Side-chain replacements in a nanobody designed against HigA

The target was the HTH-type transcriptional regulator and antitoxin HigA from unclassified Porphyromonadaceae, or possibly one domain of it: MNTVLPKYPTHPGTLIKEELIEMGNTTQKELASSLGITPSYLSEVINGKRAINASLAIGLEEVFGISAEYWLRFQAQYDLDILRISRINKPITKKSDQLFYEKEFTV

The starting binder was a nanobody (VHH) of 124 residues: QVQLQESGGGLVQTGGSLRLSCKASGRTDIIKVMAWSRQAPGKQREFVASIVLSNGGTYYSGSVKGRFTVSRDNAKETVYLQMNDLKPEDSAVYYCAAGRRGLVTSNLGNYEYWGRGTQVTVSS

Predicted structure:
Amino acid sequence: MNTVLPKYPTHPGTLIKEELIEMGNTTQKELASSLGITPSYLSEVINGKRAINASLAIGLEEVFGISAEYWLRFQAQYDLDILRISRINKPITKKSDQLFYEKEFTV
Amino acid sequence: QVQLQESGGGLVQTGGSLRLSCKASGRTDIIKVMAWSRQAPGKQREFVASIVLSNGGTYYSGSVKGRFTVSRDNAKETVYLQMNDLKPEDSAVYYCAAGRRGLVTSNLGNYEYWGRGTQVTVSS
């Protein structure tokens, strides 16, 4: 668990690309076929445009040996980091909810 | 610990069809992918087709795409290669292979287990 909020969170799709490169003799098209998805779907995941779901995580475990749970935790941490960054940059819609809780429960 | 046995080879005329079978036995729980390769006399072994056992994902060499179909029957621990529109250049010993990584790839190094092969001969 990373307790520090990074400025630029890393999407788990980056790890897919790194593992594919480390393998060497495997193309992105072969990987997409192995996962039972289209090359465009895989490209979207690698580029951070699409989340890793449970089905994909199981496939990634079978290909890379990295557990499905690891992939899902990585995705969940990314989603949390992105949302937390979004709240720092655009806090107006959440201010009233925070103020209500702070006055009623934290004091 | 994994044994692969091919069957279904034989002699066929140009334009004909054959179906090869490969039955896996032994520690079949550890294999995630099965594949077909072939070797003609005086040539290097080449990748033909592959299938991931869990999800059915497939990959084909360019020379057979559209003519050959790989499929699986997990209950029988068997994969098939349906070969249609056969040509004399398809004549080879066909080998079944299996791997522990769920990866369909033309890289034959991914496949750790190999069968003894079955001869396919396509006459003019």

The site comprised target helix residues M23, K29, E30, S33 to L35, I58, G59 and E62 to F64, together with loop residues G24 to T26 and G36. The nanobody reached it mainly through two loops, CDR2 and CDR3. Residues are numbered sequentially along each chain, not by an antibody scheme. All structures and changes in binding described here were computed, and none was measured. Each variant was built on the best design so far, called the baseline, and compared with it.

R101Y, in CDR3, was predicted to bind far worse than the starting design. Binder R101 had rested against target M23 and hydrogen-bonded to the backbone of target V63. With tyrosine there, the nanobody could not be placed reliably. A rigid ring probably cannot imitate a long, flexible side chain with hydrogen-bond donors at its tip.

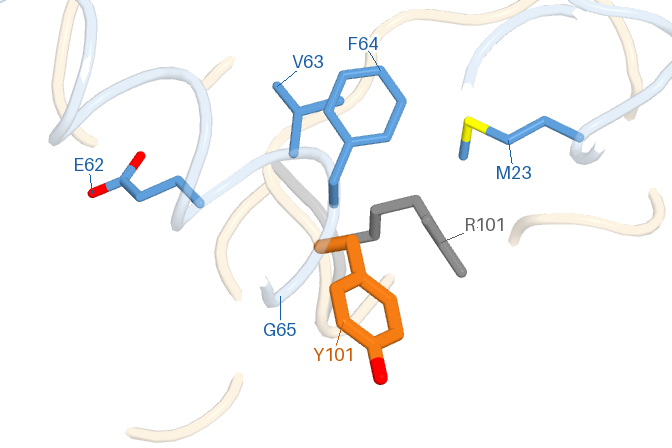
Binder R101Y, with the old side chain in gray, the new one in orange, and target M23, E62, V63, F64 and G65 in blue. The close-ups each come from a single predicted structure, whose polar contacts are dashed; the description keeps to bonds found in a majority of the models.

V104P, also in CDR3, was expected to reduce affinity sharply. The valine had lain against target S33 and S34, and its backbone had formed a hydrogen bond with S34. The variant had no dependable binding geometry. Proline lacks an amide hydrogen and restricts the backbone, and either property could have disturbed this stretch of the loop.

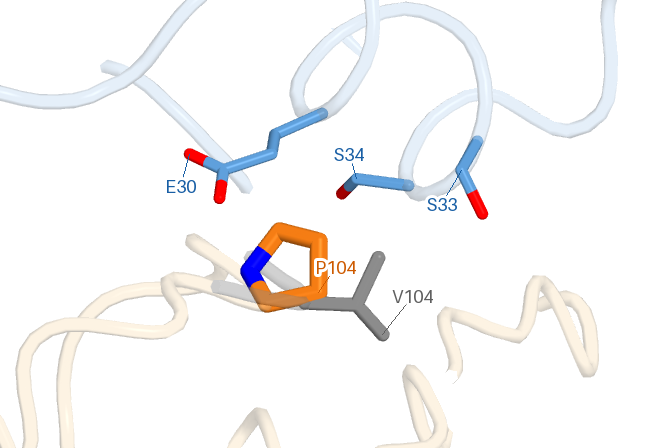
Binder V104P beside target E30, S33 and S34.

S54V/R101E came out far behind in the prediction. Valine removed the CDR2 hydroxyl that had bonded to target E62, while glutamate reversed the charge of the residue that had engaged target M23 and V63. No trustworthy complex emerged. A new carboxylate near target E62 may have been repelled, although the effects of the two replacements could not be separated.

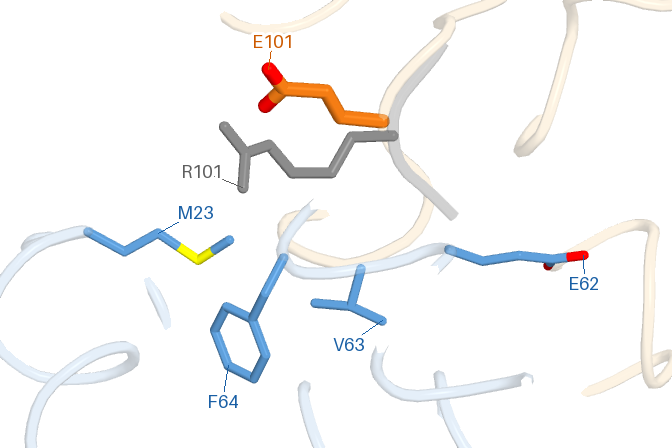
Binder R101E, laid onto the baseline pose, with target M23, E62, V63 and F64.

Y59L/L103I was expected to be a weaker binder. In CDR2, Y59 had covered target K29 and E30, whereas the smaller leucine reached only E30. In CDR3, L103 had touched target T26, but isoleucine met target M23 and V63 instead, and binder R101 lost its contact with M23. The new hydrophobic contacts apparently did not make up for what was lost, though either replacement could have been responsible.

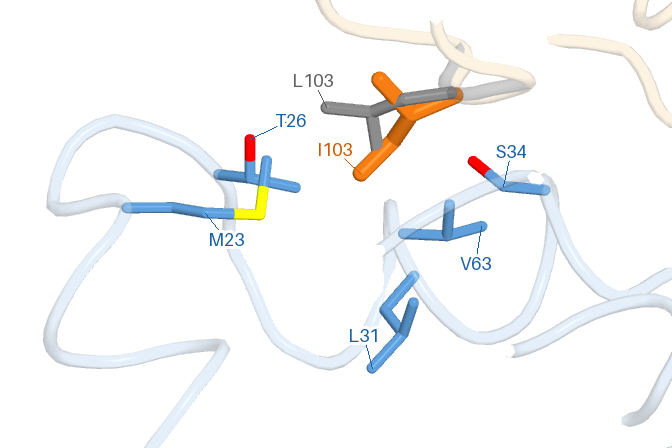
Binder L103I among target M23, T26, L31, S34 and V63.

N110K, in CDR3, was predicted to improve binding and became the baseline. The asparagine had made no lasting contact with the target, but lysine hydrogen-bonded to the backbone of target M23 and G24. Its length and charged amino group plausibly suited the carbonyls exposed where a helix gives way to a loop. Binder N107 also gained a hydrogen bond to the backbone of target N25, while binder R101 no longer leaned on target M23.

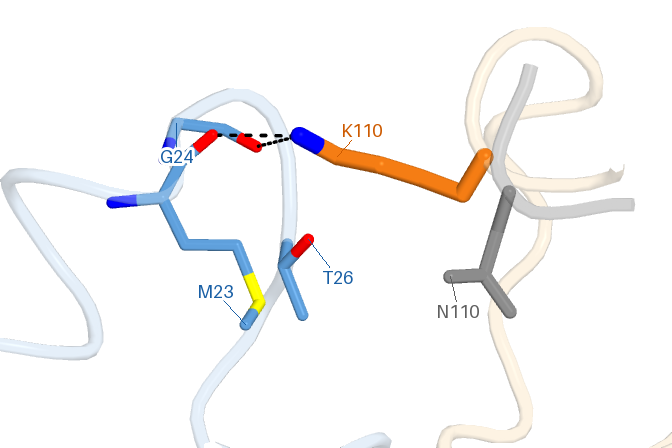
Binder N110K near target M23, G24 and T26.

G57R/T105V was predicted to impair binding severely relative to the N110K baseline. G57 in CDR2 had only grazed target S33, and T105 in CDR3 had hydrogen-bonded to target E30. The variant's position on the target was uncertain. Valine has the shape of threonine but no hydroxyl to offer a carboxylate, and arginine adds considerable bulk in place of glycine, so both may have contributed.

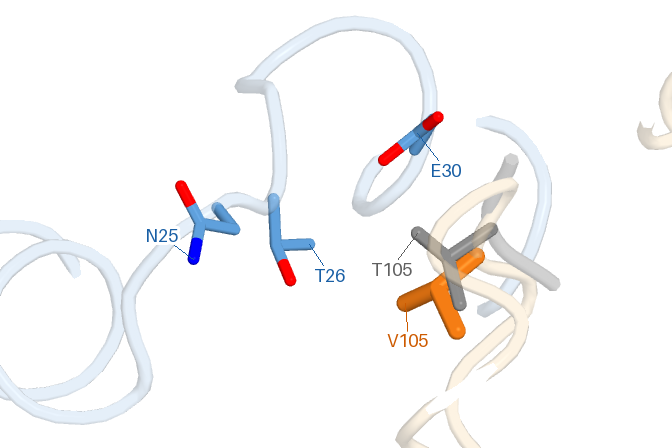
Binder T105V, superimposed on the baseline pose, with target N25, T26 and E30.

R101G/G102D was expected to be a much weaker binder. In this baseline, binder R101 had bonded to the backbone of target V63 and F64 and lain against V63, while binder G102 had shared a main-chain hydrogen bond with target E62. The variant yielded no convincing arrangement of the two proteins. It removed the arginine's donors and probably brought an acid close to target E62, either of which could have been costly.

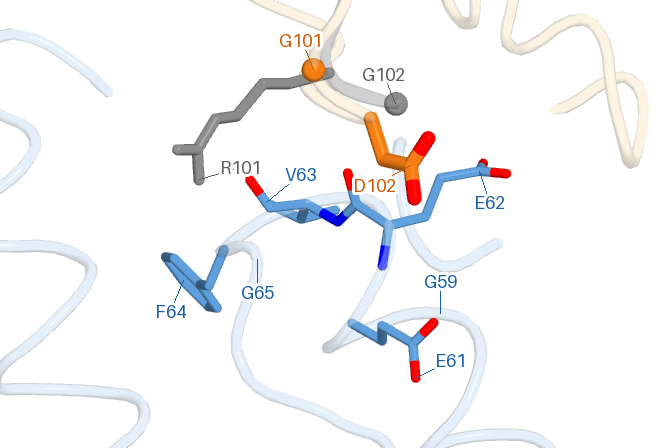
Binder R101G/G102D, laid onto the baseline pose, with target G59 and E61 to G65.

R101Y, now on the N110K background, again came out far behind in the prediction. This time a complex could be modelled, in which tyrosine merely brushed target E62 and V63, without the arginine's bonds to the backbone of V63 and F64. Binder N107 and K110 also lost their bonds to target N25 and G24, respectively. This suggested that R101 helped to position the rest of CDR3.

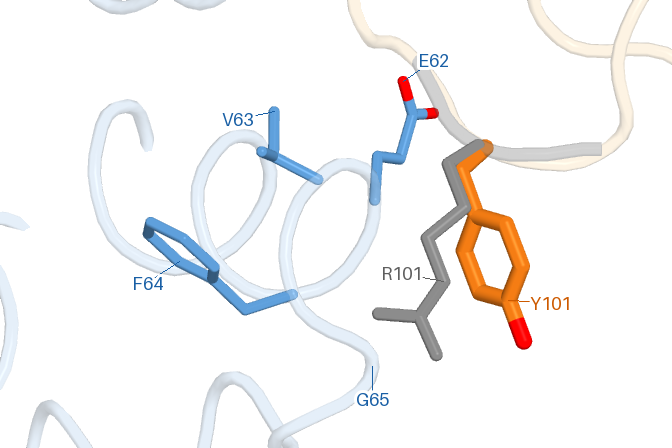
Binder R101Y next to target E62, V63, F64 and G65.

G102R was expected to reduce affinity greatly. In place of glycine's main-chain bond to target E62, arginine made a salt bridge with E62, pressed against E62 and V63, and bonded to the backbone of target S34 and L35. Elsewhere, however, binder S54, N55 and N107 lost their hydrogen bonds to target E62, S34 and N25, respectively. Making room for the large side chain seems to have unsettled both loops, outweighing its own contacts.

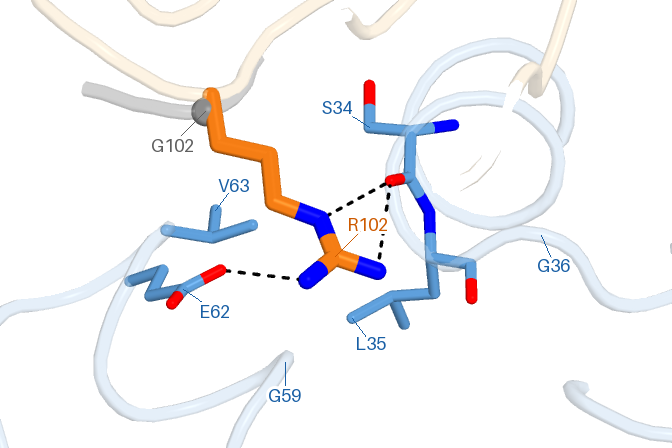
Binder G102R with target S34, L35, G36, G59, E62 and V63.

S54R/N107T came out ahead in the prediction, and both replacements joined N110K in the baseline. Where serine had hydrogen-bonded to target E62, arginine formed a salt bridge with it and lay along both E62 and target I58. Threonine at binder position 107 kept the asparagine's packing and hydrogen bond with target N25. Target M23 regained contact with binder R101 and lost it with binder L103. The added charge pair was a plausible source of the gain, but this variant alone could not establish that.

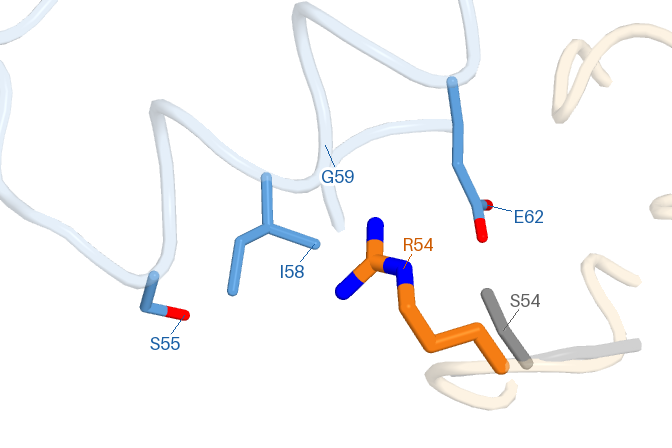
Binder S54R alongside target S55, I58, G59 and E62.

R54N was predicted to bind worse than the new baseline. Asparagine still hydrogen-bonded to target E62, but the salt bridge and the packing against target I58 and E62 were gone. Because binder T107 was retained, the comparison isolated position 54 and supported the inference that a long, positive side chain suited it better than a short, neutral one.

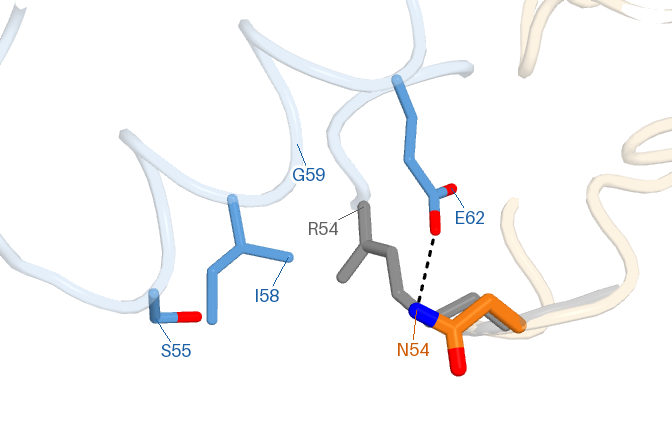
Binder R54N alongside target S55, I58, G59 and E62.

G102S was predicted to impair binding badly. Serine preserved the main-chain bond to target E62 and added packing against that residue. Binder R54, however, lost contact with target I58, and binder L103 took the place of R101 against target M23. These shifts were modest for so large an effect. Together with the arginine and aspartate variants, the result suggested that position 102 had little room for a side chain, or needed a backbone shape that glycine adopts most easily.

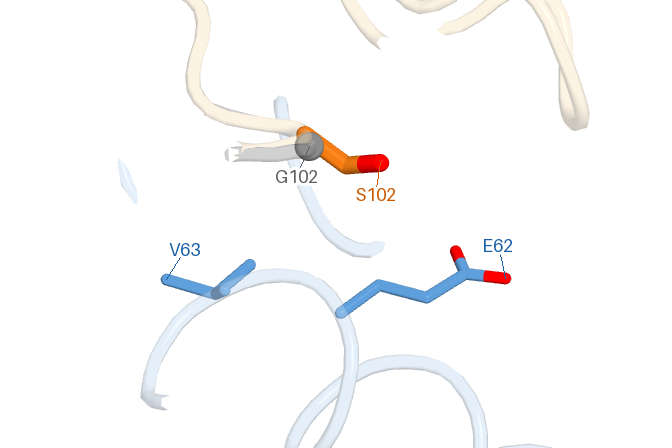
Binder G102S beside target E62 and V63.

V52L, in CDR2, was expected to reduce affinity. Leucine touched target S34 just as valine had, but its neighbours rearranged. Binder N55 lost its bond to the backbone of target S34, and binder R54 and Y59 came away from target I58 and K29, respectively. A new bond from R54 to the S34 backbone, and added packing of binder L103 and K110 against target M23 and N25, apparently did not compensate. The longer side chain may have nudged CDR2 out of position.

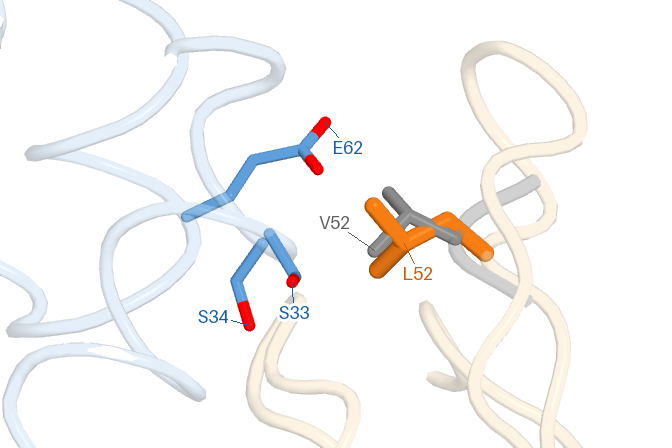
Binder V52L with target S33, S34 and E62.

V33A, in CDR1, was expected to enhance affinity and was carried into the baseline. Neither valine nor alanine made a persistent contact with the target, and the only change at the interface was that binder L103 regained target M23. A smaller residue might have let the neighbouring loops settle differently, but the contacts did not clearly explain the gain.

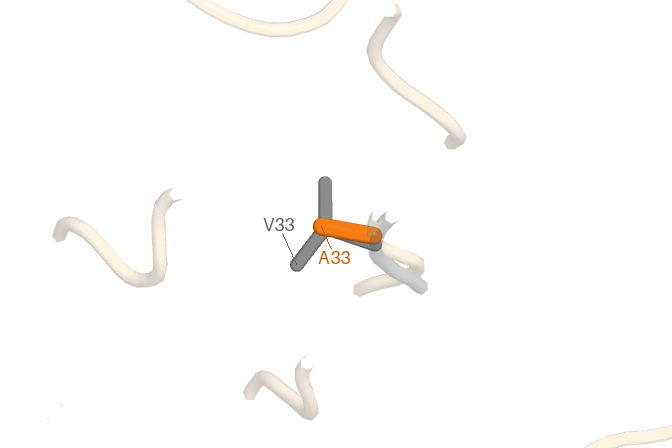
Binder V33A, with no target residue close enough to be drawn.

R101G, on its own, was predicted to bind far worse. Glycine lost the arginine's packing against target M23 and its bond to the backbone of target V63, and only skimmed target E62. Binder L103 also left M23, and binder K110 lost its bonds to target M23 and G24, although the backbone of binder T58 gained one to target S33. As with tyrosine, the effects spread along CDR3, consistent with R101 acting as an anchor.

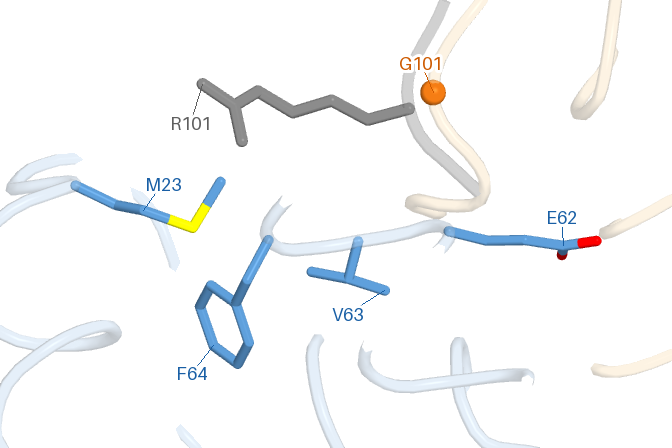
Binder R101G near target M23, E62, V63 and F64.

V52Y came out far behind the baseline in the prediction. Valine had sat against target S34, whereas the tyrosine variant could not be positioned with any certainty. With leucine unfavorable and the larger tyrosine strongly so, limited space at binder position 52 was the likeliest explanation.

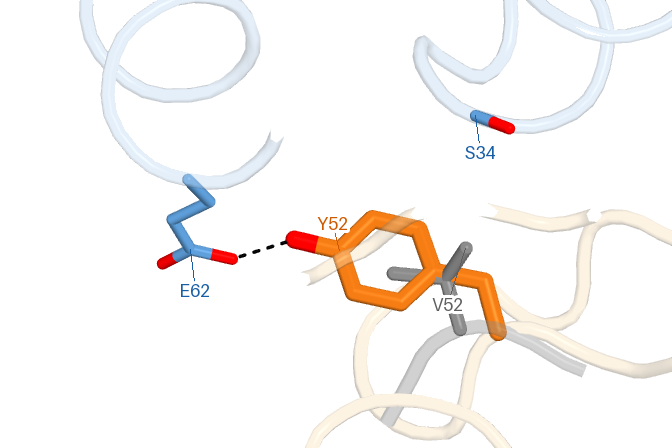
Binder V52Y with target S34 and E62.

The best design overall was V33A/S54R/N107T/N110K, which had a confidently modelled interface and was predicted to bind far better than the starting nanobody. Its sequence was: QVQLQESGGGLVQTGGSLRLSCKASGRTDIIKAMAWSRQAPGKQREFVASIVLRNGGTYYSGSVKGRFTVSRDNAKETVYLQMNDLKPEDSAVYYCAAGRRGLVTSTLGKYEYWGRGTQVTVSS

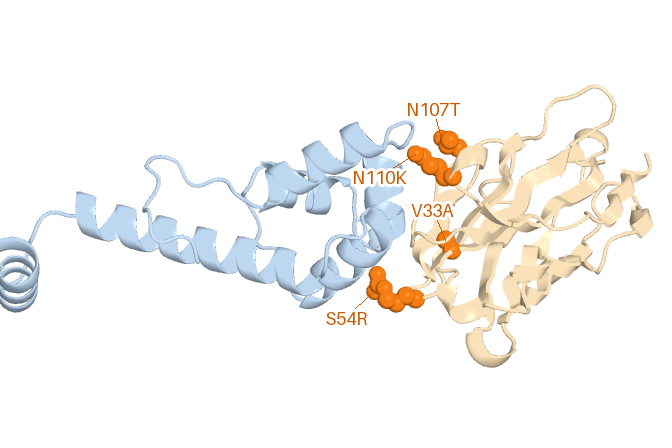
The whole final complex, with the target in pale blue, the binder in pale orange, and the side chains that differ from the start as orange spheres.

For this target, the predictions favored a CDR3 that hydrogen-bonded to exposed backbone, with long, positive side chains reaching out from either end of its contact stretch: binder R101 to target V63, and binder K110 to target M23 and G24. Between them, glycine at binder position 102 allowed a main-chain bond to target E62. Nonpolar binder L103 covered target M23 and T26, and binder V104 covered target S33 and S34. The small hydroxyl residues T105 and S106 of the binder engaged target E30, and either threonine or asparagine at binder position 107 met target N25. Positions 103 and 105 were changed only alongside others and 106 was never varied, so their preferences were less certain.

In CDR2, the predictions favored a compact valine at position 52 against target S34 and arginine at 54 against target I58 and E62, with binder N55 bonded to the S34 backbone and binder Y59 spanning target K29 and E30. Alanine was preferred to valine at binder position 33, despite making no steady contact. The changes to avoid in the binder, by these predictions, were loss of R101, a side chain at 102, proline at 104 and extra bulk at 52. New contacts at one position were no assurance of better predicted binding when neighbouring residues gave up theirs.